# Designing a minibinder for a bacterial SH3 domain-containing protein

The target is an SH3 domain-containing protein from Gammaproteobacteria. Its binding site is a surface of strands with a loop alongside.

Target sequence: MAFISLSNLAAKTGRVVQSQHVTATQTKKSTGAVELGFRLSKSAMDETGIAIGDRVDILYDKDENQWMIKKISGGGFGVSGQKNKHGGYSSCAVRLTLRPGFPRLSEDEDENKKLLSDDSVTQLSEGVIIFRLSDE

Starting minibinder, 65 residues: SDEEREDYENAKMNLEKLKEKVRNGEITKEEVLEALDKIRFFYMDNEEAMELIKKYAKMLERMMQ

Predicted structure:
Amino acid sequence: MAFISLSNLAAKTGRVVQSQHVTATQTKKSTGAVELGFRLSKSAMDETGIAIGDRVDILYDKDENQWMIKKISGGGFGVSGQKNKHGGYSSCAVRLTLRPGFPRLSEDEDENKKLLSDDSVTQLSEGVIIFRLSDE
Amino acid sequence: SDEEREDYENAKMNLEKLKEKVRNGEITKEEVLEALDKIRFFYMDNEEAMELIKKYAKMLERMMQ
């Protein structure tokens, strides 16, 4: 076949906006509680197999300033999502209440903070995502 | 963009579902606030969706008074 589909080429070359693998937030809620949230993109879900209903642990390496979200068989934090109009999920989230001793995205708990994963160093494997957060 | 438009439609769908639960008395005020927080989290990057969430939050507050 001599014809080339330009729409397929555009999709393959990344013209479509690529979402970061992980978006992390720290948000002060009206109740006074502070929430730490991690949203995984659809591509991150697909590559790791992490899905709504899974249980995960969240690990932080202070020396490397590096995070891990790891699927576990029980305990930990639940993975949640919002259904899209097609009945599926375009992303998933792990949301938890910030507690003493937990790592923080901002020392100012009244600041709503959003950080994106640095996808150049993000490591994706079955049931695991390892990432660093940056201000941009 | 088509992605932003789809996000807006998805946010609206979830807000309408929440509204129906409030109308039917199937949900508490605390549960409504938590559901709104979840919707904000998932659509935080879409300005039009965030404005829609603000409108629904005000409307739902009035419905529950």

On the target's strands, small G37 and A93 lie among positively charged K29, R39, R95 and K114, while the loop runs from G81 to H86. The binder's first helix faces the loop, and its second lies across the strands.

Structures and outcomes alike are computed, not measured, with each effect drawn from comparing modelled interfaces. Mutations are always in the binder, and each mutant is judged against its parent, the best design so far.

## The second helix and the strands

Binder E34 forms salt bridges with target K29 and R95. Binder K38 hydrogen-bonds to the target's G81 backbone, and binder F42 rests on target G81, Q82, C92 and A93. Is predicted binding better after E34Y+K38D+F42H, or not?

Prediction: Not. It's worse. D38 pairs with target R95, but Y34 lacks the old salt bridges and H42 leaves target C92 and A93. Histidine may be too polar for that patch, though its effect is not isolated.

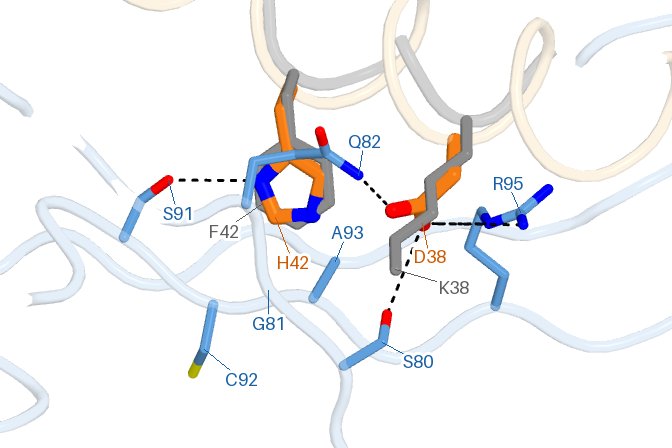
F42H and K38D near target Q82, A93 and R95, with old side chains in gray, new ones in orange and target residues in blue. Throughout, dashed lines are the polar contacts of just the one model drawn; some don't hold up in repeat predictions, and the text doesn't count them.

Suppose someone swaps in M13D+K38L+F42Q, changing two of those positions along with binder M13, which lies against target N84 and K85. Would that be an upgrade for modelled binding?

Prediction: No, a large downgrade. The mutant cannot be placed reliably on the target. Trading the nonpolar surfaces of binder M13 and F42 for polar groups is a plausible cause.

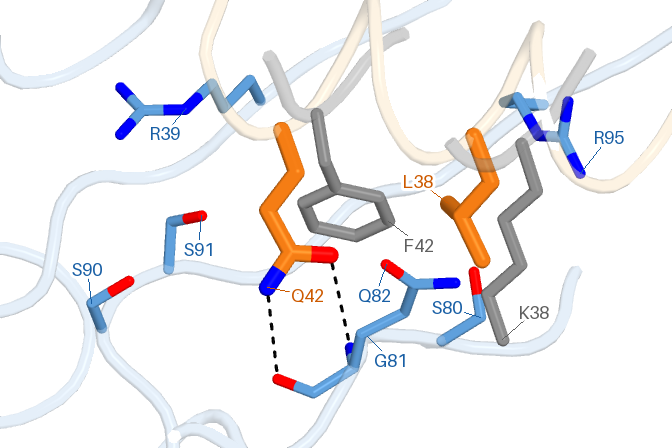
F42Q and K38L beside target R39, G81, Q82 and R95.

Binder E9 pairs with target K85, as binder E34 does with target K29 and R95. Binder Y43 only grazes target Q82 and K83. Will E9Q+E34K+Y43K let the modelled binder engage the target more strongly?

Prediction: No, far less strongly, and its placement is uncertain. Removing acids and adding lysines probably sets up repulsion with this positively charged site.

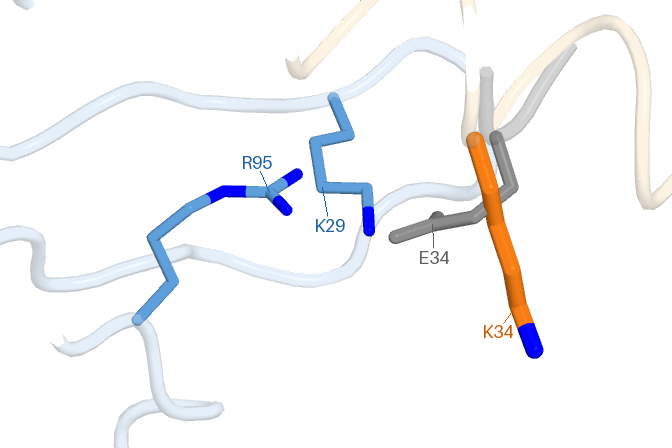
E34K near target K29 and R95, with the mutant laid onto the parent's pose.

Binder E9 holds its salt bridge to target K85, binder K38 leans on target Q82 and R95, and binder I39 just reaches target Q82. Is E9A+K38M+I39E expected to render the binder less effective?

Prediction: Yes, much less effective. No dependable complex emerges. Alanine cannot make the salt bridge and methionine lacks lysine's hydrogen-bonding amine, either of which may contribute.

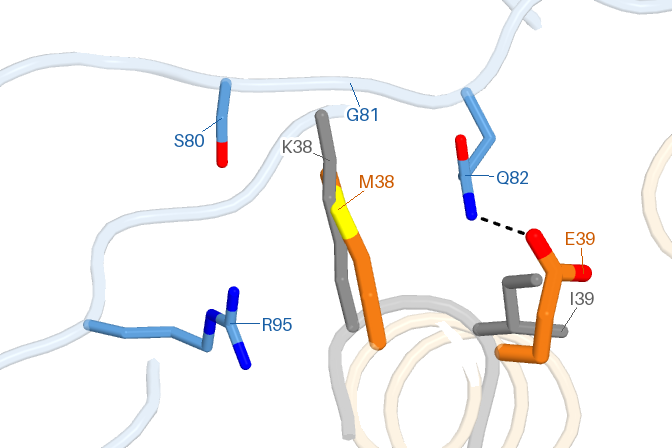
K38M and I39E beside target S80, G81, Q82 and R95.

Binder F41 covers target G37, R39, A93 and R95, while binder I39 skims target Q82. Is computed binding better after I39M+F41Y, or not?

Prediction: Better, yes, and this mutant becomes the parent. Y41 still covers target G37, A93 and R95, binder F42 takes over the packing against target R39, and M39 remains a light contact. Binder D37 gains a salt bridge to target R95 but sits near the like-charged target E35. Binder N14 lets go of target Q82, and binder E34 of target K29. Keeping a flat ring over small residues while the neighbours adjust may explain the gain, but neither mutation can be credited alone.

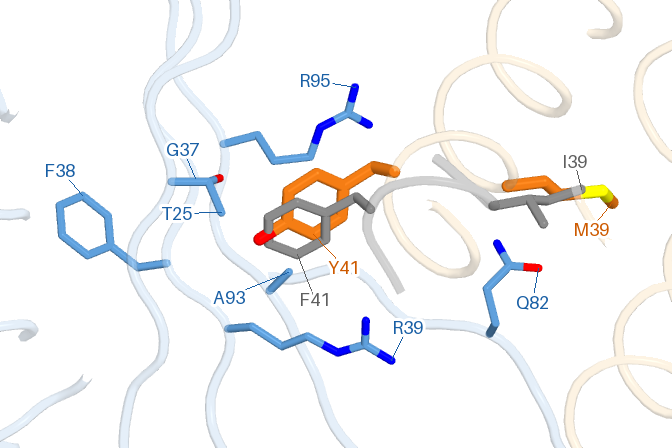
F41Y and I39M among target G37, R39, Q82, A93 and R95.

## The aromatic pair and the loop

In the new parent, M13 lies on target N84 and K85, binder D37 pairs with target K29 and R95, and binder Y41 covers the strands. Suppose M13F+D37N+Y41T is swapped in. Would predicted binding get an upgrade?

Prediction: No, a steep downgrade. The binder shifts on the target. F13 still meets the loop, but N37 has no lasting contact and T41 offers only a backbone hydrogen bond to target R95. Losing the charge and the ring together probably loosens the second helix's hold.

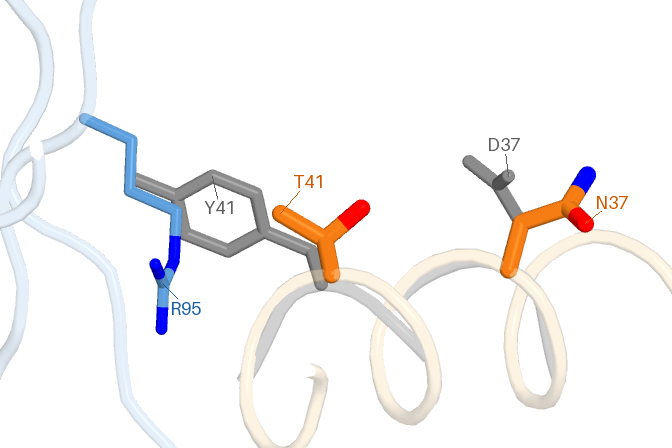
Y41T and D37N near target R95, with the parent laid onto the mutant's pose.

Will M13I+Y41L, which puts branched hydrophobic side chains where the parent meets target N84 and K85 and covers target G37, A93 and R95, let the modelled binder engage more strongly?

Prediction: No, much less strongly. The mutant finds no convincing position, which suggests that shape matters as well as hydrophobicity at one or both sites.

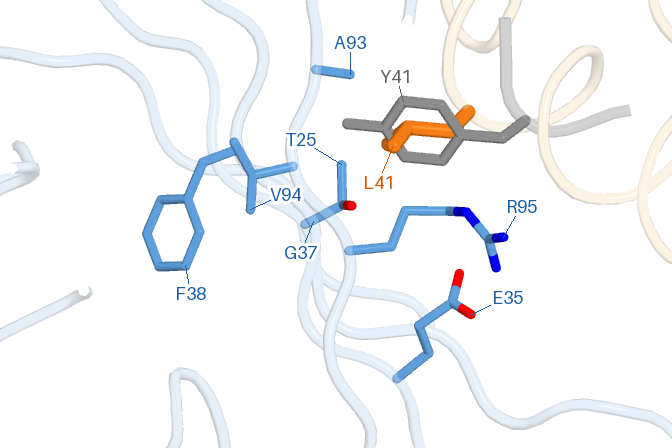
Y41L near target T25, G37, A93 and R95.

Binder E3 has no regular partner, binder M13 meets the loop, and binder F42 nestles among target R39, S80, G81, Q82, C92 and A93. Does E3V+M13I+F42Y make predicted binding less effective?

Prediction: Yes, far less effective, with no trustworthy bound arrangement. The enclosed space around binder F42 may not accept a hydroxyl, although M13I, shared with the previous mutant, could also be responsible.

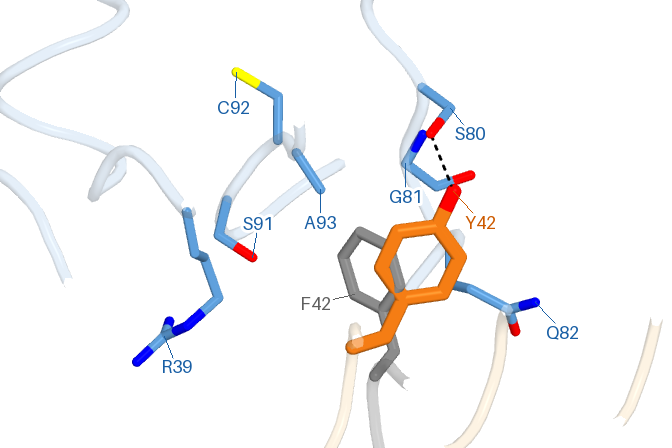
F42Y among target R39, G81, Q82, C92 and A93.

E3D+M13S shortens an acid that makes no stable contact and replaces the methionine resting on target N84 and K85. Is modelled binding better afterwards, or not?

Prediction: Not. It's far worse. S13 loses touch with the loop, and binder F42 slips off target S80, C92 and A93. Since E3D is a mild change, the likelier cause is that serine lacks methionine's reach and packing surface.

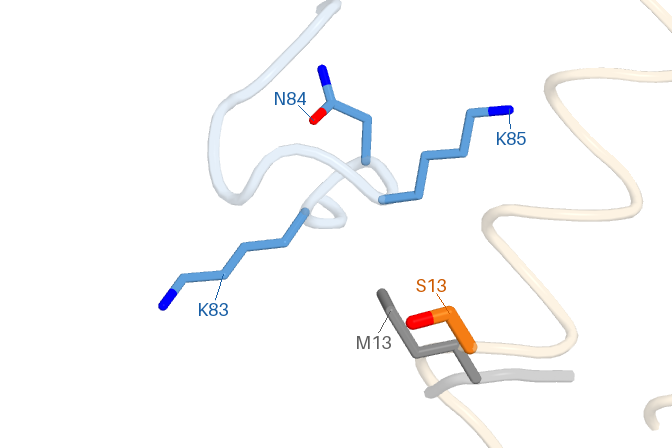
M13S beside target K83, N84 and K85.

Binder E6 leans on target K85, and binder F42 sits where the loop meets the strands. Suppose someone introduces E6H+F42V. Would that be an upgrade in computed binding?

Prediction: No, a major downgrade. The binder's location becomes doubtful. Valine is probably too short to fill the ring's space, and E6H also removes an acid next to a target lysine.

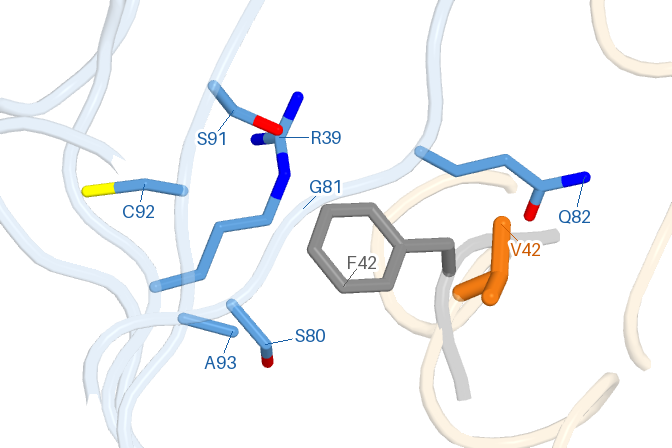
F42V among target R39, G81, Q82, C92 and A93.

Binder E3 has no persistent contact, while binder E6 touches target K85. Is E3L+E6N expected to let the binder engage the target more strongly?

Prediction: No, far less strongly, and no reliable complex forms. The parent's modest contacts here do not explain so large a drop. Lost negative charge is one possibility, but a tentative one.

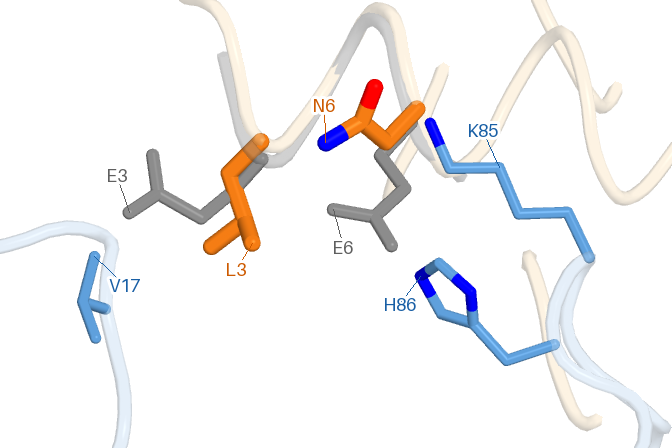
E3L and E6N with target V17, K85 and H86, the mutant laid onto the parent's pose.

## Around target S80 and Q82

In the current parent, K38 only brushes target Q82 and R95, and binder E4 and E47 make no lasting contact. Does E4A+K38N+E47P render the modelled binder less effective?

Prediction: No, more effective, and all three mutations pass into the new parent. N38 hydrogen-bonds to target S80 and the G81 backbone. Target Q82 regains its hydrogen bond with binder N14 and now packs with binder M39, while binder E34 pairs with target R95. A short, neutral amide plausibly suits this polar spot better than a lysine beside an arginine. A4 and P47 stay clear of the target but could contribute indirectly.

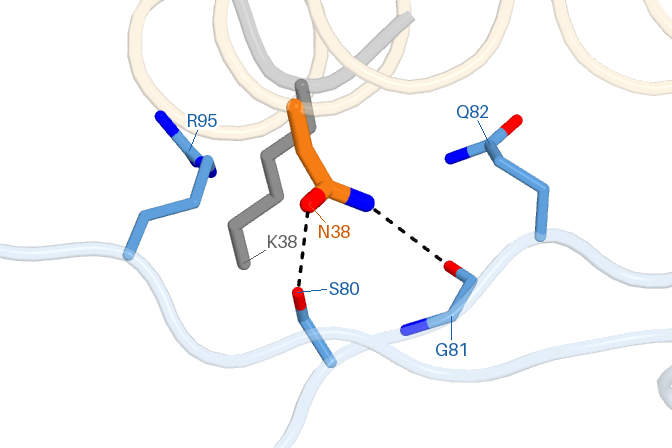
K38N beside target S80, G81, Q82 and R95.

Binder E6 now grazes target H86, and binder N14 hydrogen-bonds to target Q82 and the K83 backbone. Binder Y41 spans target G37, R39, A93 and R95. Is predicted binding better after E6Y+N14Y+Y41D, or not?

Prediction: Not. It's much worse, leaving no credible placement. Even beside arginines, aspartate probably cannot replace a ring's packing, and Y14 may disrupt the hydrogen bonds to the loop.

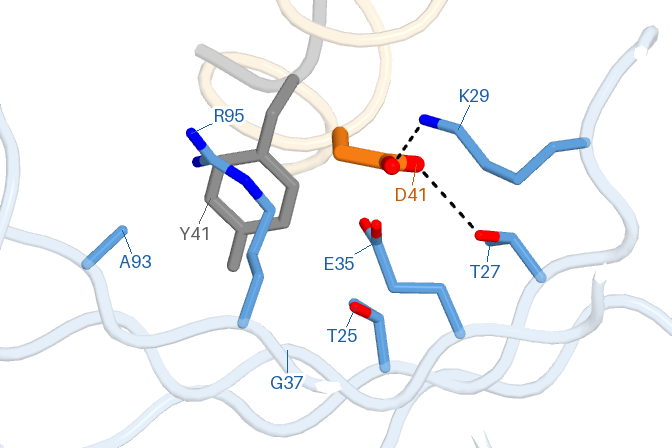
Y41D near target E35, G37, A93 and R95.

## Across the loop and the strands

Binder N10 touches target N84 and hydrogen-bonds to the target's K85 backbone. The binder's own K29 has no steady partner. Suppose N10D+K29R is swapped in. Would that upgrade predicted binding?

Prediction: No, more of a wash, so the parent stays. D10 keeps the same contacts, probably because aspartate resembles asparagine in shape, and R29 remains off the interface. Binder E34 loses its bridge to target R95 with little apparent cost.

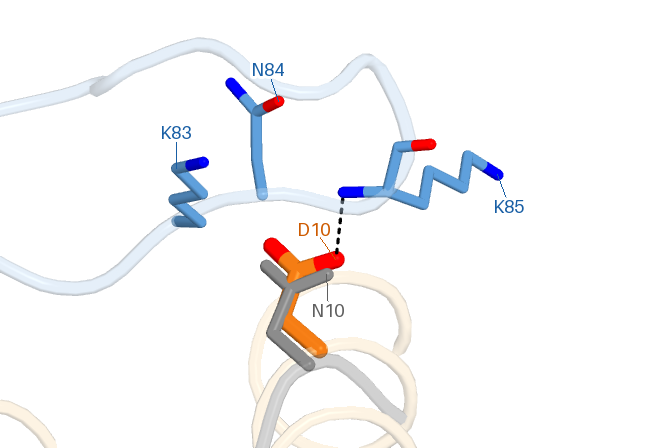
N10D beside target K83, N84 and K85.

Binder M13 lies along target N84 and K85, and binder F42 reaches from target Q82 to A93. Will M13L+F42M let the modelled binder engage more strongly?

Prediction: No, far less strongly. L13 keeps only target K85, and M42 stops packing against target R39, S80 and A93. Hydrogen bonds from binder N14 to target Q82 and from binder N38 to target G81 also disappear. Both replacements are hydrophobic, so a poorer fit in shape is the likely reason.

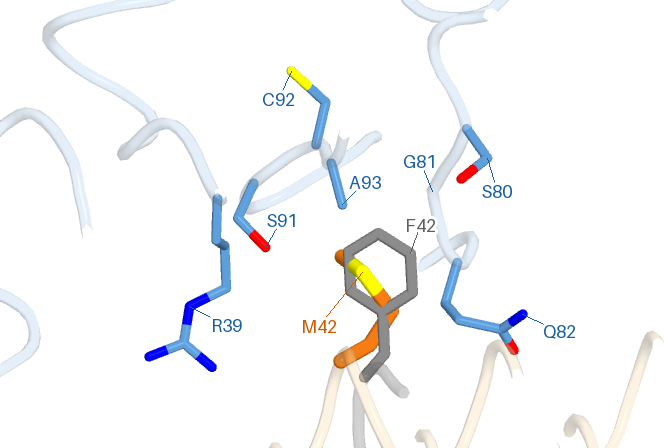
F42M among target R39, S80, Q82, C92 and A93.

Binder D2 makes no stable contact, and binder N10 meets target N84 and the K85 backbone. Does D2E+N10D make computed binding less effective?

Prediction: No; about equally effective, and the parent is kept. D10 again preserves the loop contacts, though binder E34 parts from target R95 and binder M39 from target Q82. Position 10 appears to accept either the amide or the acid.

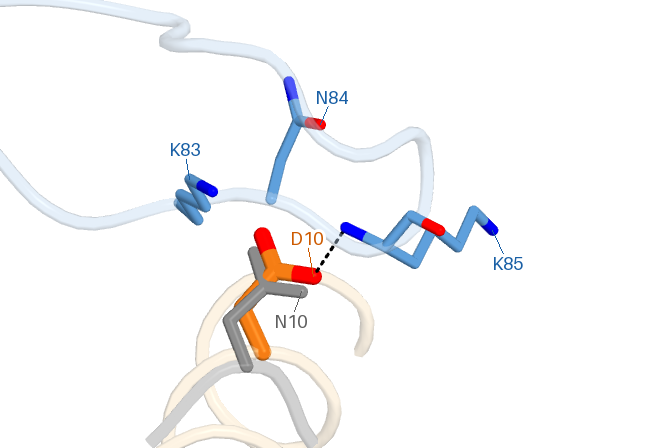
N10D against target loop residues K83, N84 and K85.

Binder D37 forms salt bridges with target K29 and R95, binder M13 rests on target N84 and K85, and binder E3 is unengaged. Is modelled binding better after E3N+M13F+D37R, or not?

Prediction: Not. It's far worse. R37 hardly reaches target K29 and R95, and F13 touches only target K85. Reversing the charge probably turns attraction into repulsion, though the other mutations may share the blame.

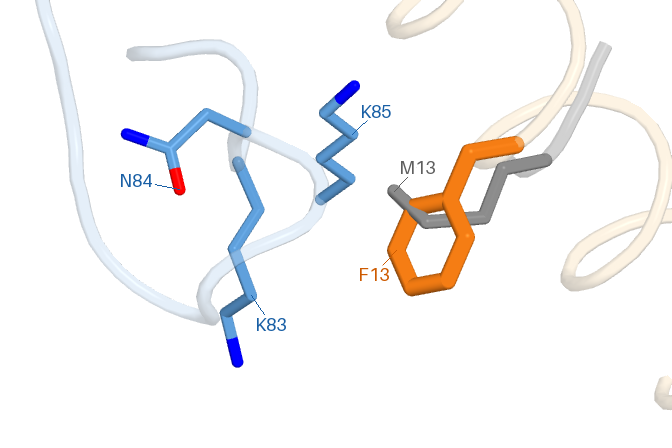
M13F beside target K83, N84 and K85.

Suppose someone swaps in E3K+Y41L, replacing that unengaged glutamate and the ring over target G37, R39, A93 and R95. Would that be an upgrade for predicted binding?

Prediction: No, a downgrade. L41 contacts target T25, A93 and R95 but no longer covers target G37, and binder D37 loses its bridge to target R95. Leucine seems an incomplete substitute for a flat ring, although the added positive charge may also count.

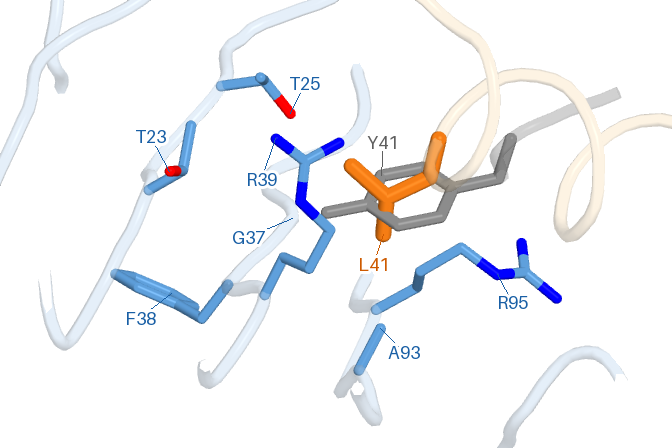
Y41L among target T25, G37, R39, A93 and R95.

## The whole interface

The best design carries E4A+K38N+I39M+F41Y+E47P. It is predicted to bind far better than the start, and its interface is modelled with confidence.

Final sequence: SDEAREDYENAKMNLEKLKEKVRNGEITKEEVLEALDNMRYFYMDNPEAMELIKKYAKMLERMMQ

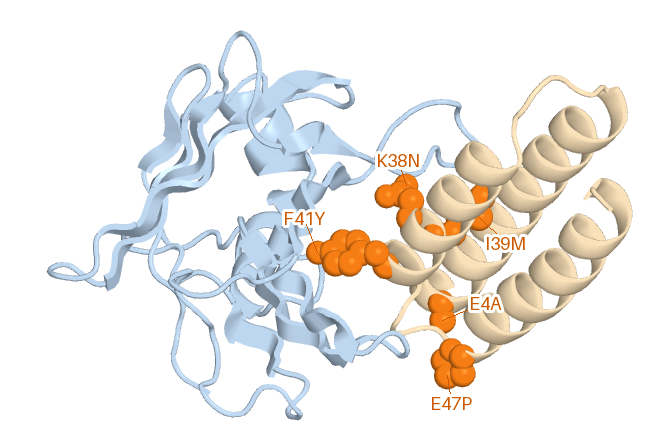
The final complex, with the target in pale blue, the binder in pale orange and side chains that differ from the start as orange spheres.

The predictions favor an aromatic pair on the binder's second helix: Y41 over target G37 and A93, and F42 between loop and strands. Nearby, they favor an acid at binder position 37 for target K29 and R95, asparagine at 38 for target S80 and G81, and methionine at 39 against target Q82.

On the first helix, they favor binder M13 along target N84 and K85, flanked by hydrogen bonds from binder N14 and from asparagine or aspartate at position 10. Binder E9, E34 and D45 complement target K85, R95 and K114, respectively, though the bridge from E34 appears dispensable.

Because the mutations come in groups, these preferences are inferences. On that evidence, the predictions argue against replacing binder M13 or F42, even with similar residues, removing the ring at position 41, or placing positive charge at positions 34 and 37, opposite the target's lysine and arginine.